# Fitting a nanobody to the loops of a bacterial cupin

How does a binder grip a surface made largely of loops, where prolines and other nonpolar side chains alternate with exposed backbone? That was the problem posed by this site on a bacterial cupin type-2 domain-containing protein, and the binder was a 122-residue nanobody. Every structure and outcome here was computed, and none was confirmed by experiment.

The target: MSQFVNSTMEGKNFNAVQVGKWEELLQYKNGNPFKAPGKVFLKDDLQCTGMEVSLNVFPPGISMPFYHKHRENEELYIFVKGQGEFKIDDETLEIKEGTVIRVAQEGERIWRNNSSEPLYFICIQARANTLEESNIEDGIKLDKSVEWIEK

The starting nanobody: QWQLVESGGGLVQAGGSLRLSCTASGFTFSKTNFGWYRQTAGNEREWVAAILSNGKTGYADSVKGRFTISRDNAKNTVYLQMNSLKPEDTAVYYCAAGVKLYGGGPFFDIYWGQGTPVTVSS

The predicted pose of the binder on its target:
Amino acid sequence: MSQFVNSTMEGKNFNAVQVGKWEELLQYKNGNPFKAPGKVFLKDDLQCTGMEVSLNVFPPGISMPFYHKHRENEELYIFVKGQGEFKIDDETLEIKEGTVIRVAQEGERIWRNNSSEPLYFICIQARANTLEESNIEDGIKLDKSVEWIEK
Amino acid sequence: QWQLVESGGGLVQAGGSLRLSCTASGFTFSKTNFGWYRQTAGNEREWVAAILSNGKTGYADSVKGRFTISRDNAKNTVYLQMNSLKPEDTAVYYCAAGVKLYGGGPFFDIYWGQGTPVTVSS
């Protein structure tokens, strides 16, 4: 039995974890309340307040068994390795490395790994309609000296 | 009840060959996707090869051209033919089956065999 989320450091303004290698996810069922292999949620370990993030792997030939949608959250799917197929409403999209899909709450979505290789992806969900500024305008430059210690 | 039983592991010289077998018992072999994984001491379990119910196959880059996965639906058996073996192939090899679930819980599950050890001596 492996622990996929192995270490935690936290401070007043941050939380950090170290996760295991993605290949190990298929042996791990304790990353979500459904005890599903190949899926780990990070929100609670990181104490996120505005988003949920999951790391996912689908073995070859596995599909979601049904379409679903969300009440309030939009989702972002980031496919980092492998191939597959994503259906959203009446459209079908090819999944490959670098495919990124944003899905609104009412989007009826399903996906599958119809390939003979594992499919690795990140899913982020956050409450829709809450991002009101560009990222640049929300950023604040600080006048702190920058020092990097090499040891 | 779903069960996977591996056999065919053992000790072999580098450059040699082994054929692993995985006999499955359960609901519907011909509609099930199977794979082989391996785990070296102190390391993660890594994907090696897969064969889908439609016969499509896939291989990890480290074994392409040397390993061949096949299935015999009449015998409910999956095979891994391992040729040109290298010491780096030393591992416990696991047969796996992915099964879709249609409840409110997990979307799929994976059933694992108990593993068959393979040692490739230099």

Numbering runs sequentially along each chain and follows no antibody scheme. Each candidate carried substitutions in the template, meaning the best nanobody so far.

## 1. Gly58Tyr

With Gly58Tyr, predicted affinity for the target fell sharply. This CDR2 glycine had only grazed target Ser116, and the variant could not be placed reliably. There may have been too little room for a ring.

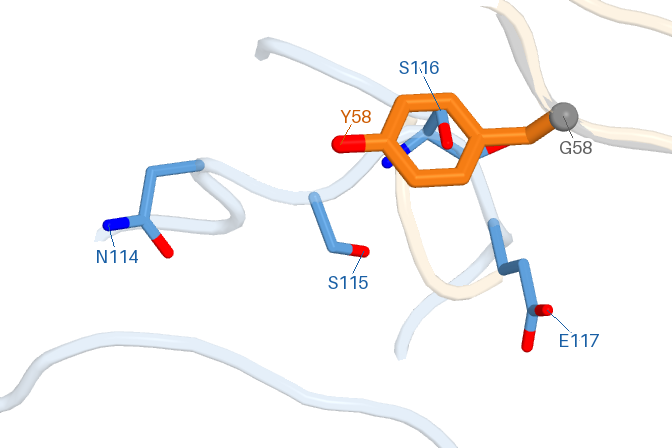
Gly58Tyr overlaid on the template's pose, with the old residue gray, the new one orange and target Asn114 through Glu117 blue. In every panel, a dashed line is a polar contact in that particular model; the discussion ignores those that don't recur across predictions.

## 2. Ala50Asn

Against the target, Ala50Asn made for a far worse predicted binder. The CDR2 alanine had rested against target Pro60. No dependable complex emerged with asparagine, whose larger, polar side chain probably suited that nonpolar ring poorly.

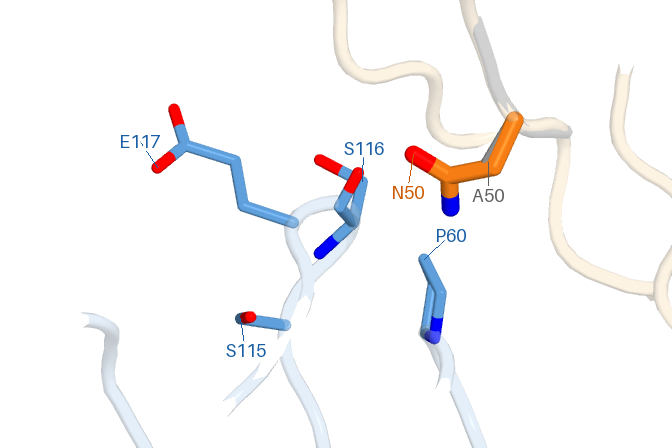
Ala50Asn overlaid on the template's pose, beside target Pro60 and Ser116.

## 3. Leu52Ile/Lys56Gly/Tyr102Ala

The Leu52Ile/Lys56Gly/Tyr102Ala variant showed essentially unchanged binding in the model. In CDR2, Ile52 kept leucine's contacts with target Pro60 and Gly61 but lost Ser116, while Gly56 replaced lysine's packing against that serine with a backbone hydrogen bond. Tyr102, in CDR3, had no stable contact to lose. The changes may have balanced out, and the template stayed as it was.

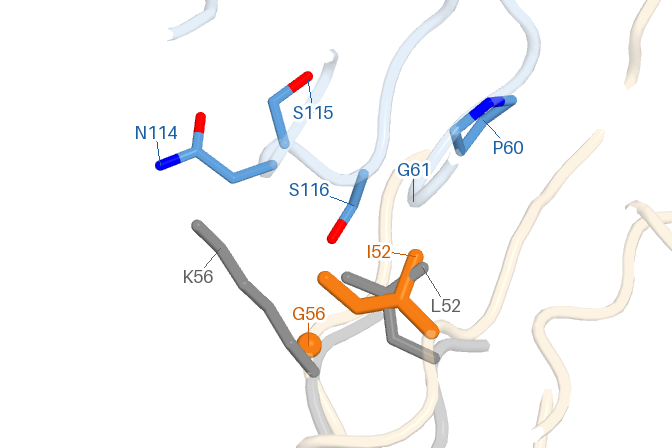
Leu52Ile and Lys56Gly beside target Pro60, Gly61 and Ser116.

## 4. Phe108Ile

When Phe108Ile was introduced into the template, predicted binding declined steeply. This CDR3 ring had nestled among target Leu26, Pro37, Phe58, Pro59 and Ile62. The variant's placement was uncertain, but a smaller, branched side chain plausibly could not span that hydrophobic patch.

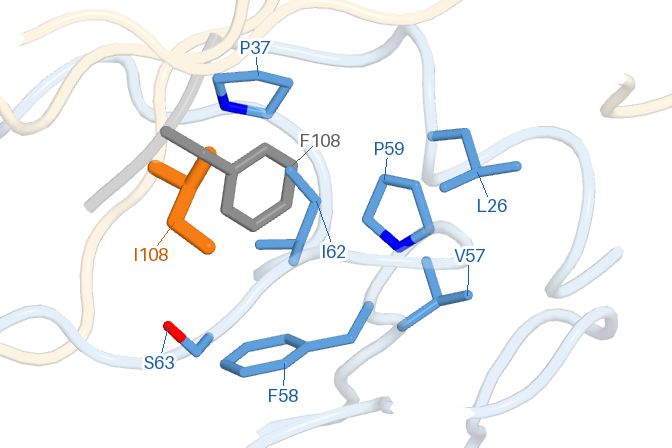
Phe108Ile among target Leu26, Pro37, Phe58, Pro59 and Ile62.

## 5. Gly105Lys

A CDR3 substitution, Gly105Lys, greatly weakened modelled binding. Glycine had merely brushed target Phe34, and the lysine variant found no trustworthy position. So slight a contact did not explain the loss.

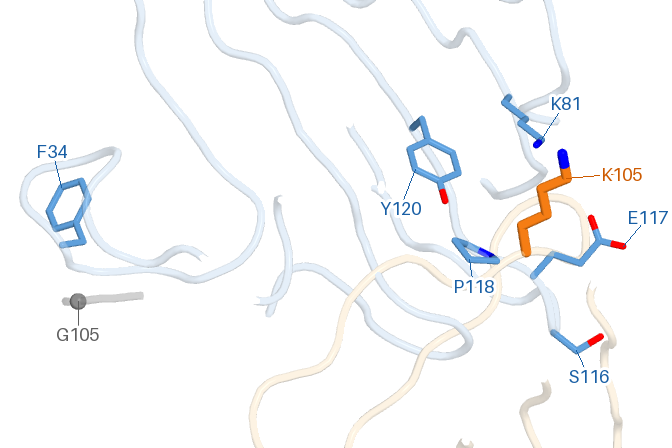
Gly105Lys overlaid on the template's pose, with target Phe34, Lys81 and Glu117.

## 6. Leu52Tyr/Lys56Ser/Tyr102Phe

The predicted affinity conferred by Leu52Tyr/Lys56Ser/Tyr102Phe trailed the template's by far, and the complex was poorly defined. Leu52 had lain against target Pro60, Gly61 and Ser116, Lys56 had touched that same serine, and Tyr102 had lacked a steady partner. Tyrosine at 52 may have crowded CDR2, although the three effects could not be separated.

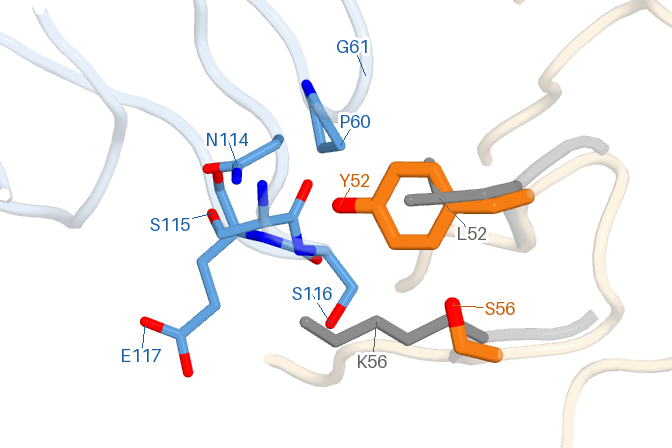
Leu52Tyr and Lys56Ser overlaid on the template's pose, near target Pro60, Gly61 and Ser116.

## 7. Phe108Trp

With Phe108Trp, computed affinity dropped a long way. Phenylalanine had fitted the patch around target Pro37 and Ile62, whereas tryptophan gave no reliable arrangement. Perhaps CDR3, as it stood in this template, could not accommodate the larger ring.

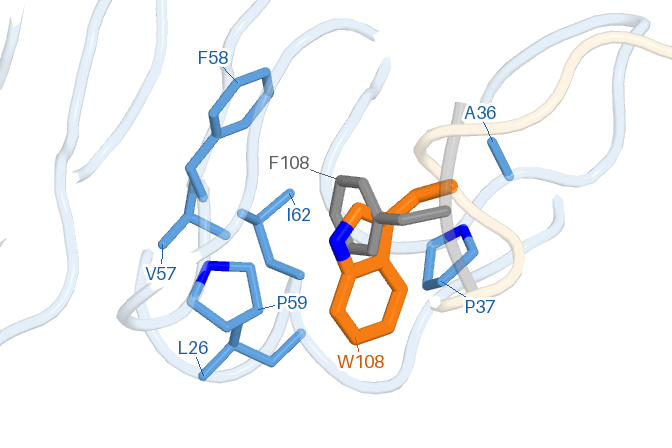
Phe108Trp among target Leu26, Ala36, Pro37, Phe58 and Ile62.

## 8. Lys100Thr

Lys100Thr made for a much poorer binder in the prediction. The CDR3 lysine had donated a hydrogen bond to target Ser63. Short, branched threonine may have been unable to reach it, though the modelled complex was too uncertain to tell.

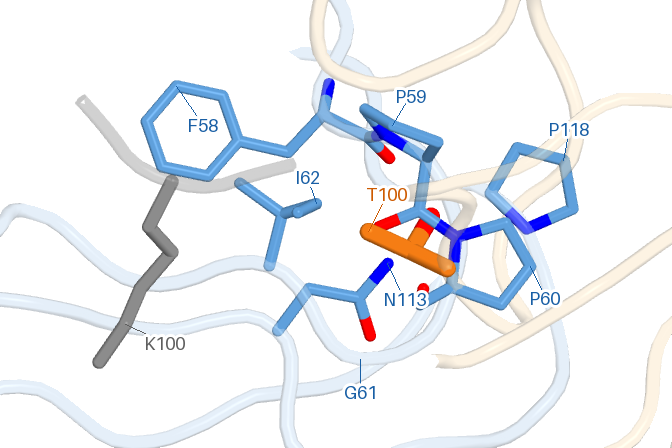
Lys100Thr overlaid on the template's pose, with target Phe58 through Ile62.

## 9. Leu52Val/Val99Ala/Gly105Ser

The Leu52Val/Val99Ala/Gly105Ser variant showed greatly reduced predicted binding and no settled orientation. Leu52 had covered target Pro60, Gly61 and Ser116, while in CDR3, Val99 and Gly105 had only skimmed target Ile62 and Phe34, respectively. Trimming two nonpolar side chains may have loosened the fit, but no single substitution could be blamed.

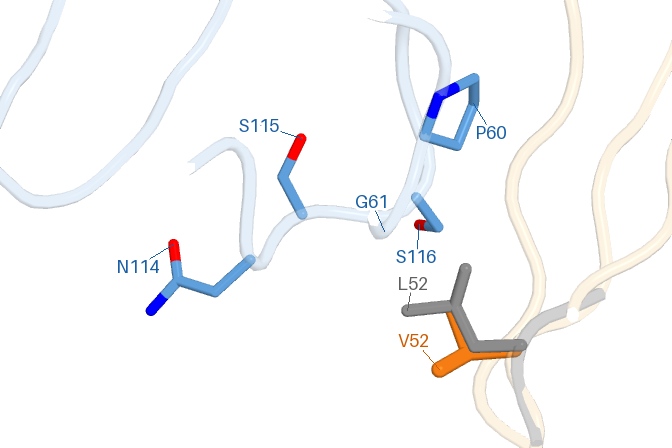
Leu52Val overlaid on the template's pose, beside target Pro60, Gly61 and Ser116.

## 10. Ile110Pro

When Ile110Pro entered the template, modelled binding declined severely. This CDR3 isoleucine had leaned on target Leu26, and the variant could not be positioned with any assurance. Proline restricts the backbone and lacks an amide hydrogen, so it may have distorted the loop.

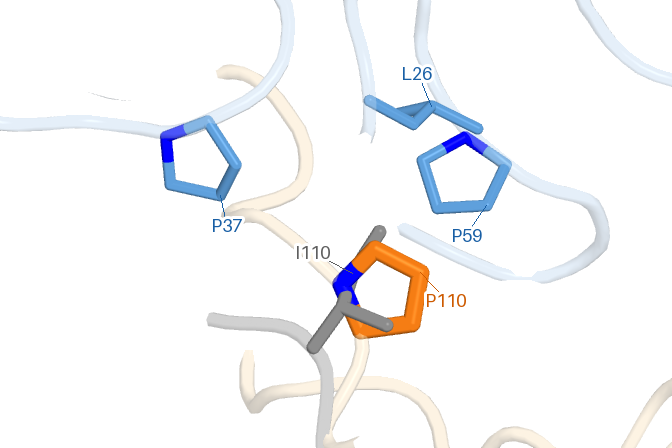
Ile110Pro overlaid on the template's pose, near target Leu26, Pro37 and Pro59.

## 11. Gly98Ile

Another CDR3 substitution, Gly98Ile, strengthened predicted binding. Where glycine had scarcely reached target Ile62, isoleucine packed against both Pro59 and Ile62, probably filling a nonpolar gap.

Other contacts shifted too. Binder Phe107 gained target Phe58 and Ile62, binder Phe108 let go of Phe58, and binder Asn33 moved its hydrogen bond from the backbone of target Gly61 to that of Pro60. This candidate became the template.

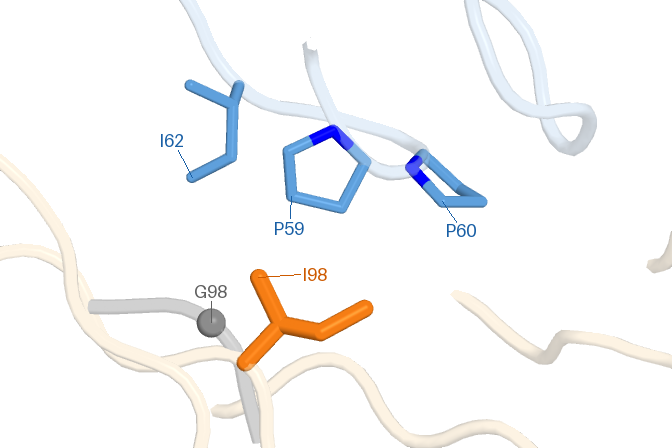
Gly98Ile beside target Pro59, Pro60 and Ile62.

## 12. Ile98Lys

The affinity expected from Ile98Lys fell far short of the new template's, with no credible complex to inspect. Replacing isoleucine against target Pro59 and Ile62 presumably put a charge where nothing could repay the cost of shedding its water.

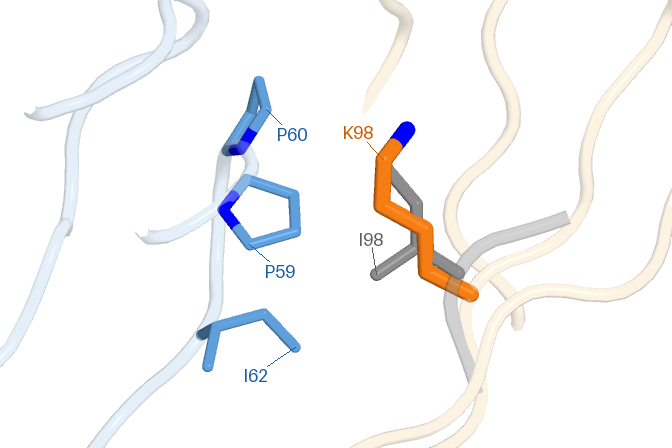
Ile98Lys beside target Pro59, Pro60 and Ile62.

## 13. Asn33Arg/Phe107His/Phe108Met

With Asn33Arg/Phe107His/Phe108Met, predicted affinity plunged, and the binding geometry became doubtful. Asn33 in CDR1 had hydrogen-bonded to the backbone of target Pro60. Binder Phe107 had lain along target Phe58 and Ile62 through Pro65, and binder Phe108 against target Pro37, Pro59 and Ile62. Losing both phenyl rings was a plausible cause, though the bulky arginine could also have contributed.

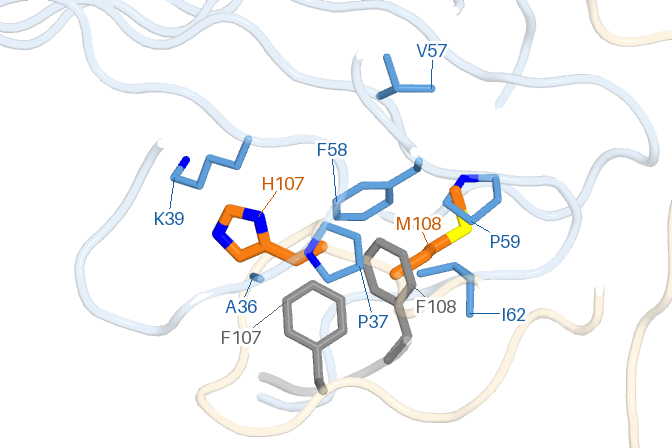
Phe107His and Phe108Met overlaid on the template's pose, with target Pro37, Phe58, Pro59 and Ile62.

## 14. Gly58Leu

Gly58Leu made for a far weaker computed binder, with no clear placement on the target. In this template, the backbone of Gly58 hydrogen-bonded to target Ser116. Leucine, like tyrosine earlier, probably obstructed that close approach.

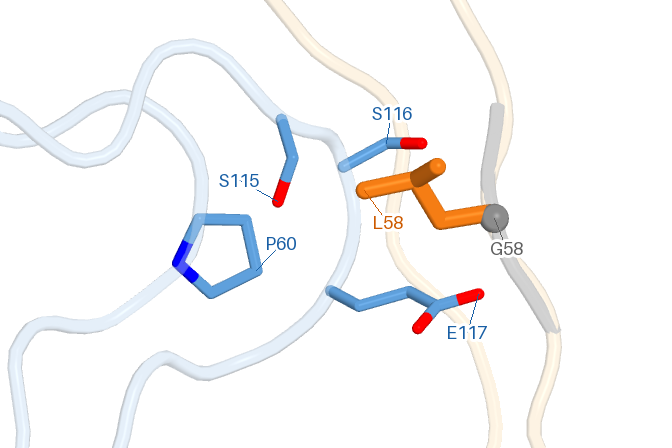
Gly58Leu overlaid on the template's pose, near target Pro60, Ser116 and Glu117.

## 15. Leu52Thr/Thr57Tyr/Gly58His

The Leu52Thr/Thr57Tyr/Gly58His variant showed sharply reduced binding in the model. In CDR2, Thr52 kept target Ser116 but lost Pro60, and Tyr57 preserved the backbone hydrogen bond to Ser116. His58 traded glycine's backbone bond for packing against target Ser116 and Glu117 and a hydrogen bond to the latter. Elsewhere, binder Trp112 lost touch with target Gln27. The new contacts apparently did not make up for the old, though no substitution was tested alone.

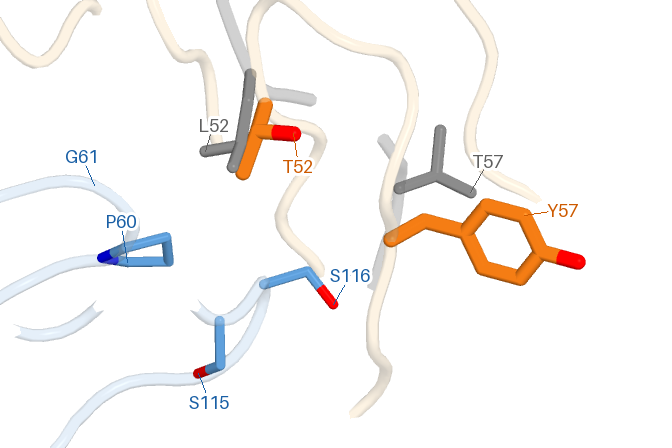
Leu52Thr and Thr57Tyr beside target Pro60, Gly61, Ser115 and Ser116.

## 16. Lys100Asn/Gly105Glu/Phe108Trp

When Lys100Asn/Gly105Glu/Phe108Trp was introduced into the template's CDR3, predicted binding improved, and all three substitutions were kept. Lys100 had by now only grazed target Gly61 and Ile62, whereas Asn100 hydrogen-bonded to the backbone of Gly61 and Ser63 and rested on Ile62. Glu105 lightly touched target Pro33 and Phe34, where glycine had made no lasting contact.

Trp108 retained target Pro37 and Ile62, gave up Pro59, and added Ala36, Phe58 and Met64. It also hydrogen-bonded to the Pro37 backbone, which a phenyl ring cannot do. Binder Phe107 exchanged target Phe58 for Phe34 and Phe66, and binder Ile110 gained target Pro37. Binder Asn33 and Arg45 lost their respective hydrogen bond to target Pro60 and packing against target Gln27.

Tryptophan alone had fared badly in candidate 7, so its value seemed to depend on its surroundings, whether Ile98, Asn100, Glu105 or some combination.

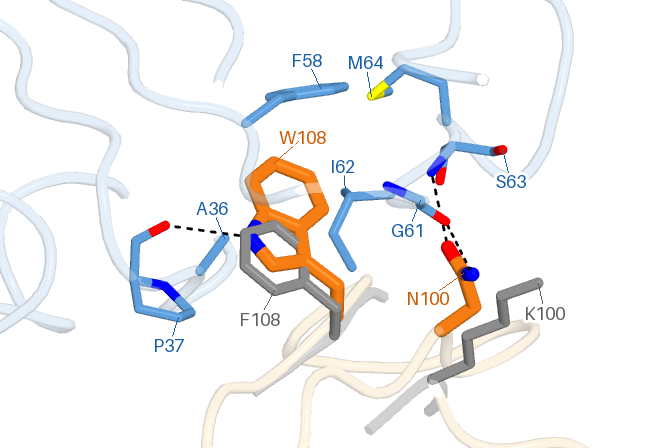
Phe108Trp and Lys100Asn with target Ala36, Pro37, Phe58 and Gly61 through Met64.

## What this target asked of a binder

The best design was candidate 16, which carried Gly98Ile/Lys100Asn/Gly105Glu/Phe108Trp and was predicted to bind far better than the start.

Its sequence: QWQLVESGGGLVQAGGSLRLSCTASGFTFSKTNFGWYRQTAGNEREWVAAILSNGKTGYADSVKGRFTISRDNAKNTVYLQMNSLKPEDTAVYYCAAIVNLYGGEPFWDIYWGQGTPVTVSS

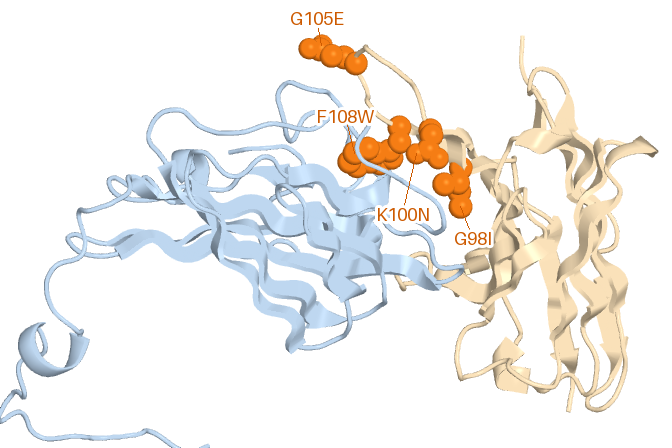
The whole final complex, with the target pale blue, the binder pale orange and the side chains that differ from the start as orange spheres.

The predictions favored a largely hydrophobic CDR3, with Ile98 against target Pro59, Pro60 and Ile62, aromatic rings at 107 and 108 across the patch around target Phe34, Pro37 and Met64, and Ile110 on target Pro37. Polar side chains suited places where they had partners: Asn100 on the target backbone, and Asp109 in a salt bridge with target Lys29.

In CDR2 they favored a close fit, with small Ala50 and aliphatic leucine or isoleucine at 52 against target Pro60, and the backbones of Thr57 and Gly58 bonded to target Ser116. Framework aromatics completed the surface, Tyr37 on target Leu26 and Trp47 on target Glu117 and Pro118.

The predictions disfavored bulk at binder position 58, asparagine at 50, lysine at 98 or 105, threonine at 100, isoleucine at 108 and proline at 110. They favored tryptophan at 108 only in the company of other changes to the loop.